# Substitutions in a minibinder against RimM

The target is ribosome maturation factor RimM from Slackia.

Target sequence: MTRRWADVAELIATQGLKGRLVARSVRGLPFLLHEGLTVHFVPPTLDGPRTASVRSVQHLGSQEYAVQFSGVSKRDTAELLTGSHCLVARADLPDDFEDIVRSSAEYLSGFLVVDEVLGDIGTISDVREMPAQDLLVVTAPGGEVLVPFVEDFIVEFDDAERVLYMDLPDGLVDPGVLDESSEKEDA

Starting binder sequence: PTLEERLRAYQREFDAQVRRGAPREDWVNLFMDVYELLDEARAAGSPVTPAARELLGRVHAQLQ

Folding the sequences together gives this model.
């Protein structure tokens, strides 16, 4: 699960003539590049830098950020990096980085939710952000089920098999929604 | 471990990642491991440098 390196951003375009690059987070992550952070560019370019430090970050709007990297002071140098990803050592990321990844809708979509009592509930199709708590939108045979995404209900993530094991309160999920016989109502 | 031992271990890991259909994050981490090996091999003038460069190219192809 824990890896030495994380892919946190893609460099999608140059900006201006002084080597700034437009960056966007990957996989629905928040934007994690900040001043002083060391990044490795993958794939490396033949004539471009292989590593750099972040000198400045400016939010451009939406999910795009202008980034100035050490040693990247001209557009020609910056153009070599377009299409590359920024890798950061896991040790340089927040302690809760894995939890940040696991809470994103892009990561969770497709996970099977399995309850300790009820068994298979269904597949996550979305995460609905709410003020008090986020809700998993789970597709079950009998319809959509909303499941609170809170630590107290989470037993285990199986990232390899894409299964989220949960211990849901009694009555949260109607067992009838899990029954294939609910699909027998043709009219 | 010697540079040669590391090269063989990464070659075995490459084959394992192909067999299991490894996710992108595994390929990215292997890329960085082989990249570090190549840098060390070049600095030391090691005879493993050509093979390390070849392995890096193969890992790079998996990231395409």
């Amino acid at each position: 699960m824990t890896r030495r390196w994380a892919d946190v951003a893609e460099l999608i375009a140059t900006q201006g003539l002084k080597g700034r690059l437009v960056a966007r987070s990957v996989r629905g992550l928040p934007f994690l590049l900040h001043e002083g952070l060391t990044v490795h560019f993958v794939p490396p370019t033949l004539d471009g830098p292989r590593t750099a430090s972040v000198r400045s970050v400016q939010h451009l709007g939406s999910q795009e950020y202008a980034v100035q990297f050490s040693g990247v002071s001209k557009r020609d140098t910056a153009e070599l990096l377009t299409g590359s990803h920024c890798l950061v050592a896991r040790a340089d990321l927040p302690d809760d980085f894995e939890d940040i990844v696991r809470s994103s809708a892009e990561y969770l979509s497709g996970f099977l939710v399995v309850d300790e009592v009820l068994g298979d509930i269904g597949t996550i199709s979305d995460v609905r952000e709410m003020p008090a708590q986020d809700l998993l939108v789970v597709t079950a045979p009998g319809g959509e089920v909303l499941v609170p995404f809170v630590e107290d209900f989470i037993v285990e993530f199986d990232d390899a098999e894409r299964v989220l094991y949960m211990d849901l309160p009694d009555g949260l999920v109607d067992p009838g929604v899990l029954d294939e016989s609910s699909e027998k109502e043709d009219a | 471990p010697t540079l040669e031992e590391r090269l063989r271990a990464y070659q075995r890991e490459f084959d394992a990642q192909v067999r299991r259909g490894a996710p992108r994050e595994d390929w990215v981490n292997l890329f960085m491991d082989v990249y570090e090996l190549l840098d060390e091999a070049r600095a030391a003038g090691s005879p493993v440098t050509p093979a390390a460069r070849e392995l890096l190219g193969r890992v790079h192809a998996q990231l395409q």

All structures and binding outcomes described here are computed predictions, and none comes from an experiment.

Round 1. With M32L, in the binder's second helix, predicted binding is essentially unchanged. Leucine keeps methionine's contacts with target Trp5, His40 and Leu87 and adds Val42, while binder Arg24 loses its salt bridge to target Asp7. Either hydrophobic side chain seems to suit this patch of strands. The starting design remains the incumbent, the best so far and the basis for the next round.

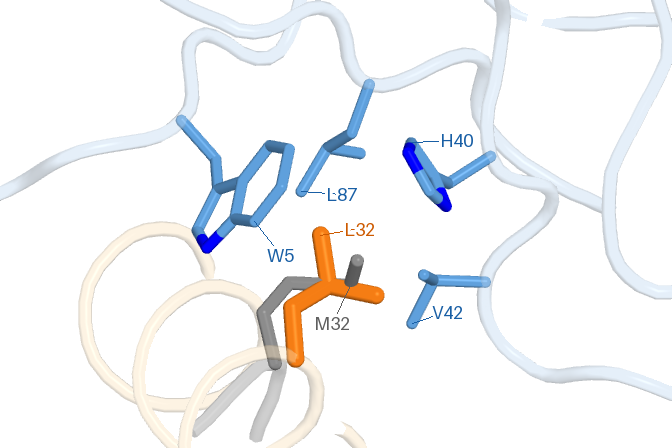
M32L beside target Trp5, His40, Val42 and Leu87, with the old side chain gray, the new one orange and target residues blue. In every panel, a dashed line is a polar contact in that particular model; the text goes by what most predictions agree on, which may be fewer bonds.

Round 2. E25F, D26N and R42P together reduce predicted binding. In the incumbent, Glu25 and Asp26 pair with target Arg27 and Arg3, respectively. The variant cannot be placed reliably, but losing both acids and putting proline in a helix may outweigh any relief of repulsion between binder Arg42 and target Arg50.

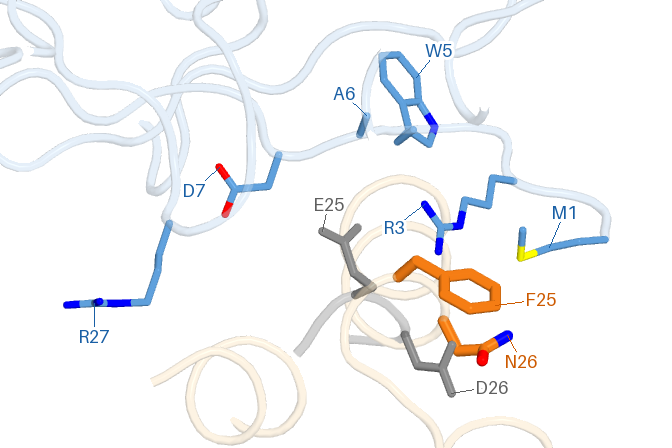
E25F and D26N near target Arg3, Asp7 and Arg27.

Round 3. Computed binding goes down with N29W, D39W and L63F. Binder Asn29 normally hydrogen-bonds to the backbone of target Arg4 and Trp5, and binder Asp39 pairs with target Arg50. Bulky tryptophans could disrupt both arrangements, although the new binding geometry is too uncertain to tell.

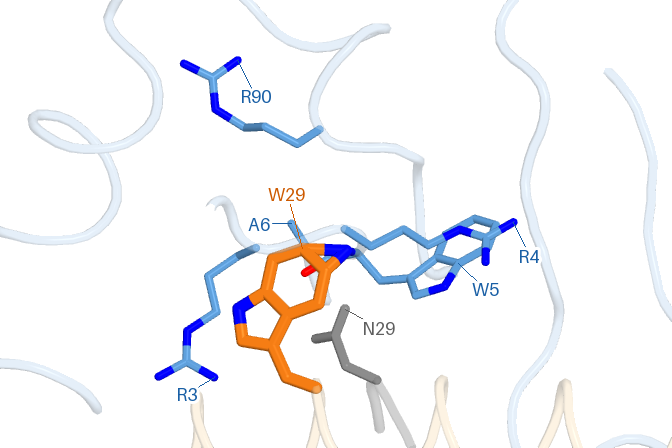
N29W near target Arg3, Arg4 and Trp5.

Round 4. The combination of D26N, D33L and Y35F is predicted to be damaging. It removes the acids that pair with target Arg3 and Arg4, along with the tyrosine hydroxyl, the likely hydrogen-bond partner of target Arg50. No dependable complex emerges, and the effects cannot be separated.

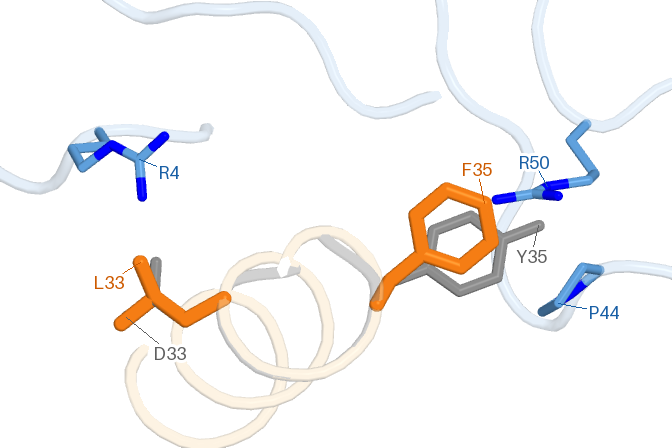
Y35F and D33L overlaid on the incumbent's pose, with target Arg4, Pro44 and Arg50.

Round 5. Predicted affinity rises with Y35Q alone. Binder Tyr35 rests against target Pro44 and Arg50 and hydrogen-bonds to the arginine, whereas glutamine keeps only the packing against Arg50. Elsewhere, binder Arg24 gains contact with target His85. A slimmer, flexible side chain may let the helix settle better, though the local contacts do not explain the gain. This variant becomes the incumbent.

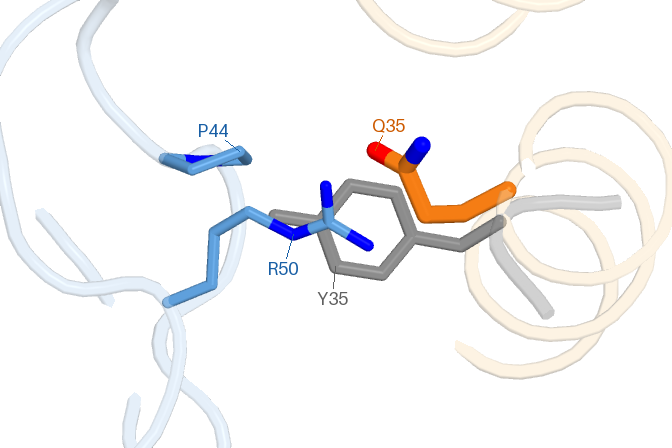
Y35Q beside target Pro44 and Arg50.

Round 6. With E25M, M32S and H60R, predicted affinity falls sharply. Methionine cannot reproduce the salt bridge from binder Glu25 to target Arg27, and serine is probably too small and polar to cover target Trp5, His40 and Leu87. Both readings are inferences, since the variant has no trustworthy placement.

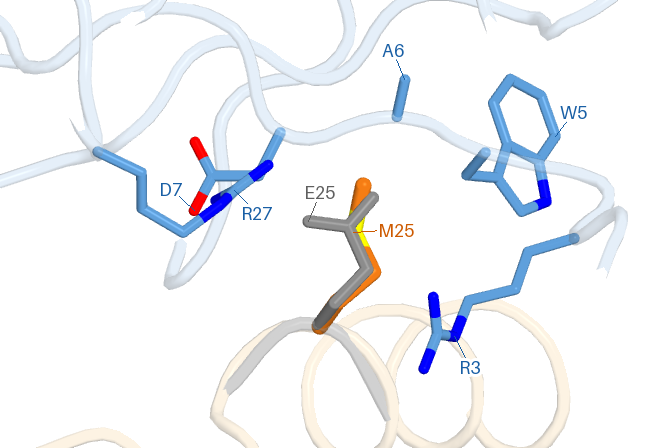
E25M overlaid on the incumbent's pose, with target Arg3, Asp7 and Arg27.

Round 7. N29Q, E36F and H60L lower computed binding. Binder Gln29 preserves asparagine's contacts, while Phe36 trades a salt bridge with target Arg4 for packing against Trp5 and His40. In the binder's third helix, Leu60 only grazes target Pro43, where histidine sat snugly. The added aromatic contact apparently fails to offset what is lost.

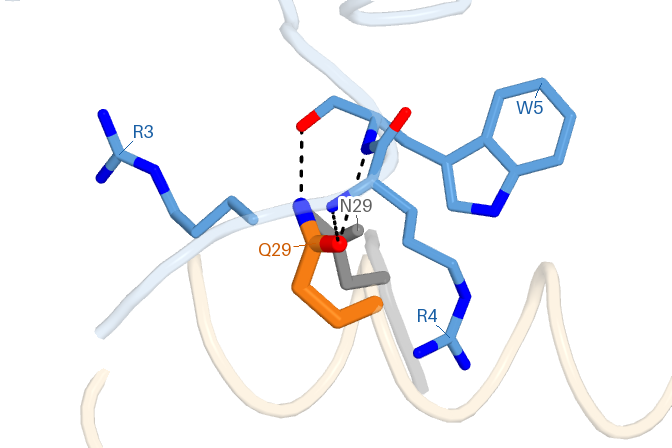
N29Q beside target Arg3, Arg4 and Trp5.

Round 8. L63E on its own reduces predicted binding. Both side chains, near the binder's C-terminus, merely brush target Val42, so the contacts offer no explanation. One possibility is that a charge is poorly accommodated beside this nonpolar surface.

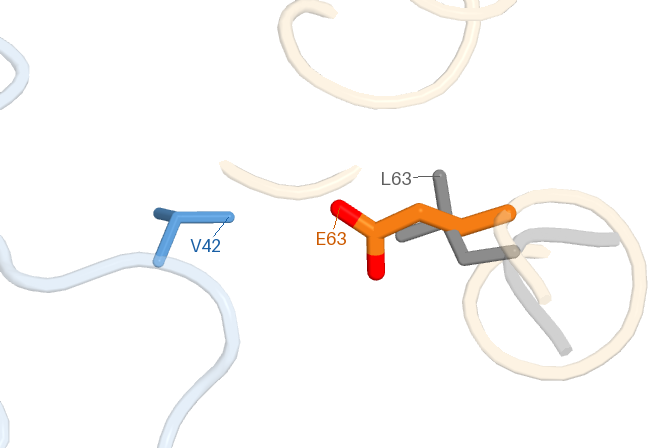
L63E near target Val42, with the earlier binder overlaid on the new pose.

Round 9. R24P, E25P and F31V are predicted to be damaging. Binder Pro24 loses contact with target His85, and binder Pro25 still meets target Arg3 but gives up the polar links to Asp7 and Arg27. Binder Val31 scarcely reaches target Val42, whereas phenylalanine covered both Val42 and Pro44. Any of these losses could contribute.

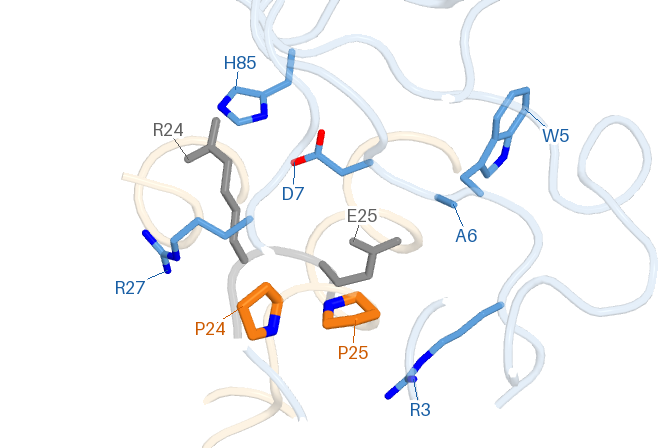
E25P and R24P near target Arg3, Asp7, Arg27 and His85.

Round 10. Computed binding goes down steeply with E25D, D33L and D39K. The bound arrangement is unresolved, but charge suggests a cause. Leucine removes the binder's Asp33 salt bridge to target Arg4, and lysine puts a positive charge where an acid faced target Arg50.

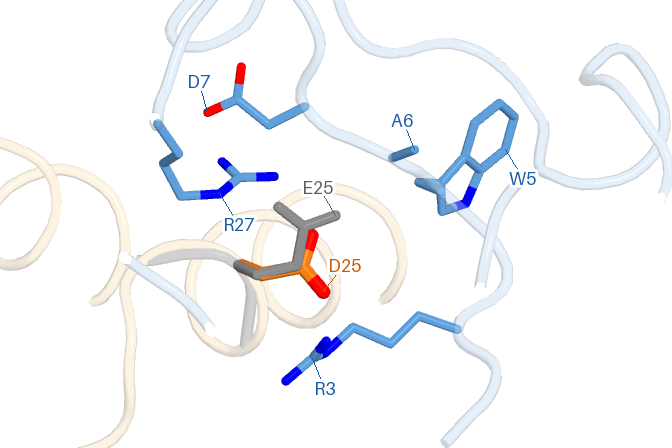
E25D overlaid on the incumbent's pose, with target Arg3, Asp7 and Arg27.

Round 11. D33T, E36L and D39A greatly reduce predicted binding. Together they strip the second helix of the acids that pair with target Arg4 and Arg50. Poorer charge complementarity is a plausible reason, though there is no reliable structure to check it against.

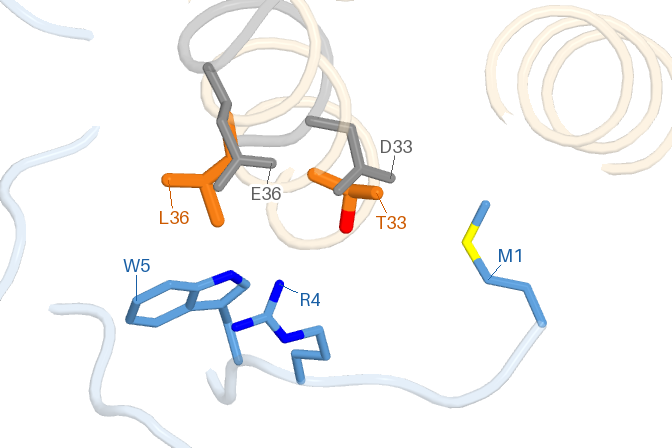
D33T and E36L near target Met1, Arg4 and Trp5.

Round 12. With V28L, N29V and E36K, predicted affinity rises sharply. Where binder Val28 touched target Leu87, the longer leucine also reaches Asp7, Val42 and His85. Binder Val29 gives up asparagine's backbone hydrogen bonds but stays against target Arg3 and Trp5. The salt bridges to target Arg4 disappear, and target Trp5 now lies against binder Lys36 and hydrogen-bonds to binder Asp33. Broader packing may more than repay the lost polar bonds, which must compete with water, but no single substitution can be credited. All three join Y35Q in the new incumbent.

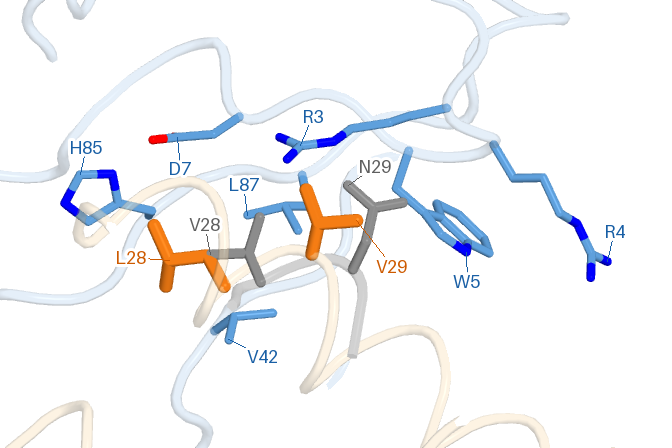
V28L and N29V with target Arg3, Trp5, Asp7, Val42, His85 and Leu87.

Round 13. F31W, T49V and H60K are predicted to be severely damaging. Binder Trp31 keeps target Val42 and Pro44 and adds Pro43, while binder Lys60 loses histidine's contact with that same proline. Binder position 49 makes no lasting target contact either way. The larger ring may crowd the site, or the third-helix substitutions may be responsible.

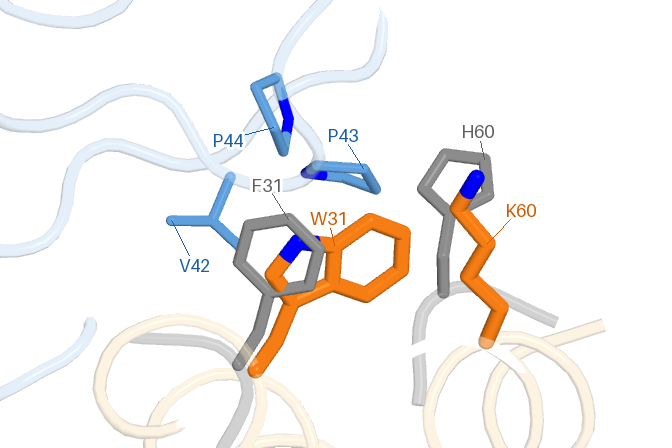
F31W and H60K beside target Val42, Pro43 and Pro44.

Round 14. Predicted affinity falls a long way with F31V, M32E and L63I. The incumbent's Phe31 and Met32 cover a largely nonpolar target surface that includes Trp5, Val42, Pro44 and Leu87. Shrinking one and charging the other probably spoils that cover, although the variant's contacts cannot be assigned with confidence.

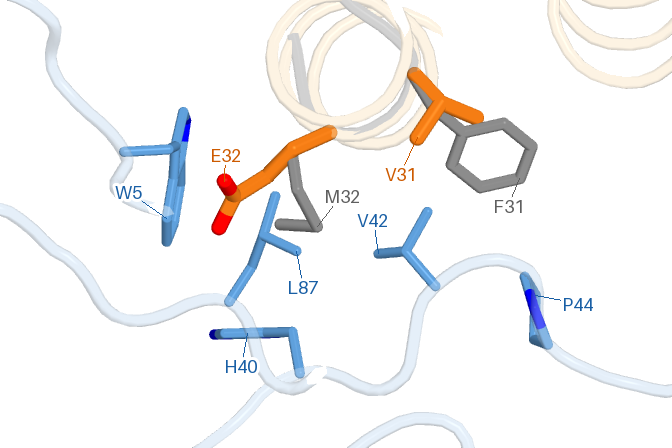
M32E and F31V overlaid on the incumbent's pose, with target Trp5, His40, Val42, Pro44 and Leu87.

Round 15. V29Q, M32A and H60D send computed binding far down. Each replaces a binder side chain that packs against the target, around Arg3, Leu87 and Pro43 respectively, with something more polar or much smaller. Lost packing is a reasonable guess, but no convincing binding mode is found.

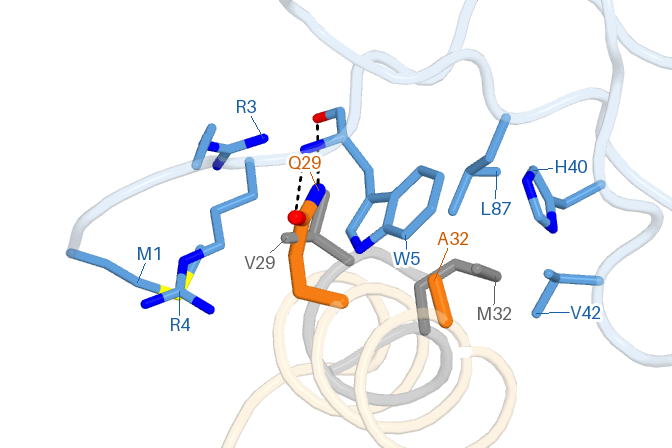
V29Q and M32A near target Arg3, Trp5, His40, Val42 and Leu87.

Round 16. M32A alone reduces predicted binding. Alanine still touches target Trp5 but cannot reach His40, Val42 or Leu87. Given that leucine is tolerated in the starting design, binder position 32 appears to need hydrophobic bulk more than methionine specifically. The milder loss than in round 15 suggests that V29Q, H60D or both add harm there.

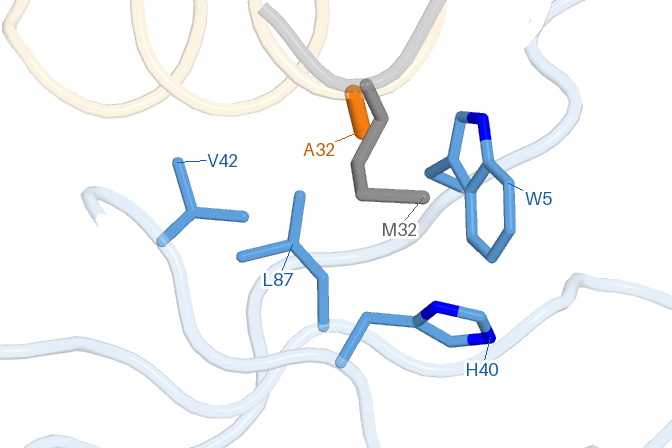
M32A beside target Trp5, His40, Val42 and Leu87.

Round 17. With D26R, L28V and V29L, predicted binding is strongly reduced. Arginine replaces the acid paired with target Arg3, inviting repulsion, and binder position 28 reverts to the shorter valine. With no well-defined complex, the part played by binder Leu29 remains unknown.

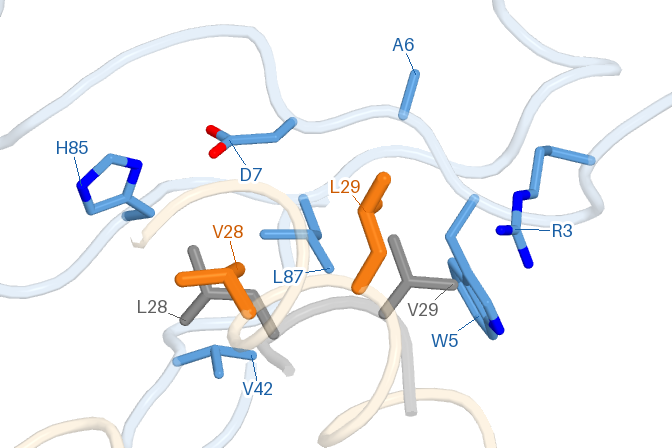
L28V and V29L near target Arg3, Trp5, Val42, His85 and Leu87.

Round 18. R24L, D33T and L63F make predicted affinity fall steeply. Binder Thr33 loses aspartate's hydrogen bond to target Trp5, binder Leu24 only skims target His85, and binder Phe63 packs more closely against target Pro43. The missing hydrogen bond may matter, but these modest changes do not readily explain so large a drop.

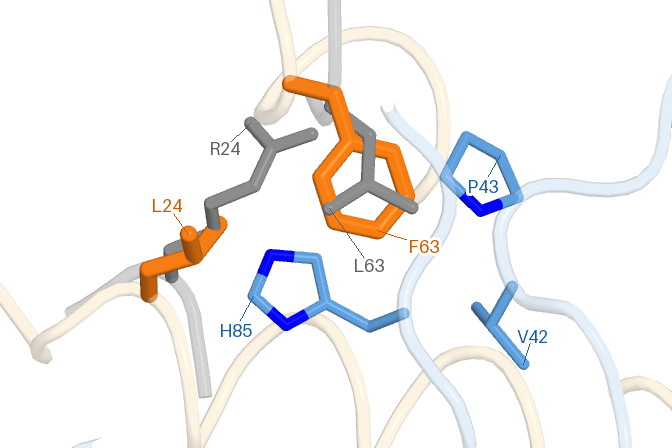
L63F and R24L with target Val42, Pro43 and His85.

The best design overall is the incumbent from round 12. It carries V28L, N29V, Y35Q and E36K, and has a confidently modelled interface and far better predicted binding than the start.

Final binder sequence: PTLEERLRAYQREFDAQVRRGAPREDWLVLFMDVQKLLDEARAAGSPVTPAARELLGRVHAQLQ

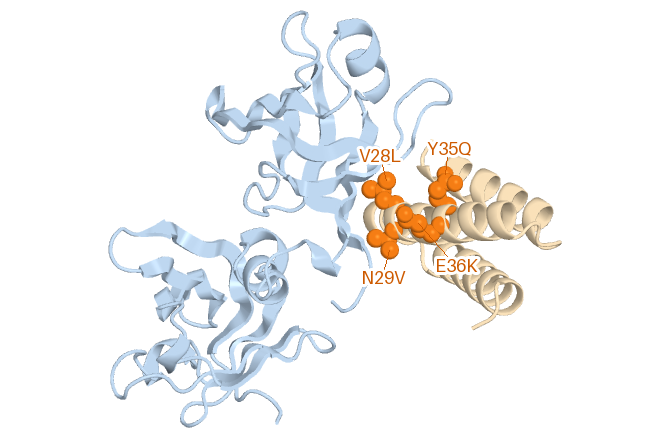
The whole final complex, with the target pale blue, the binder pale orange and side chains that differ from the start as orange spheres.

Against RimM, the predictions favor a helix with a hydrophobic center. Binder Leu28 and Met32 cover the target's strands around Val42 and Leu87, with leucine a plausible alternative at 32. Binder Val29 lies against target Arg3 and Trp5, while binder Phe31 and His60 supply rings for the target's stretch from Val42 to Pro44. Glutamine is preferred to tyrosine at binder position 35. Lysine suits position 36, although the benefit of Leu28, Val29 and Lys36 is seen only as a set.

Around that center, the predictions favor keeping the binder's acids: Glu25 and Asp26 toward the target's Arg3 and Arg27 region, Asp39 toward target Arg50, and Asp33 as a hydrogen-bond partner for target Trp5. Single substitutions argue against alanine at binder position 32 and glutamate at 63. Combined substitutions argue, less directly, against removing or reversing those acidic charges, replacing Phe31 or His60, and putting proline in the binding helix.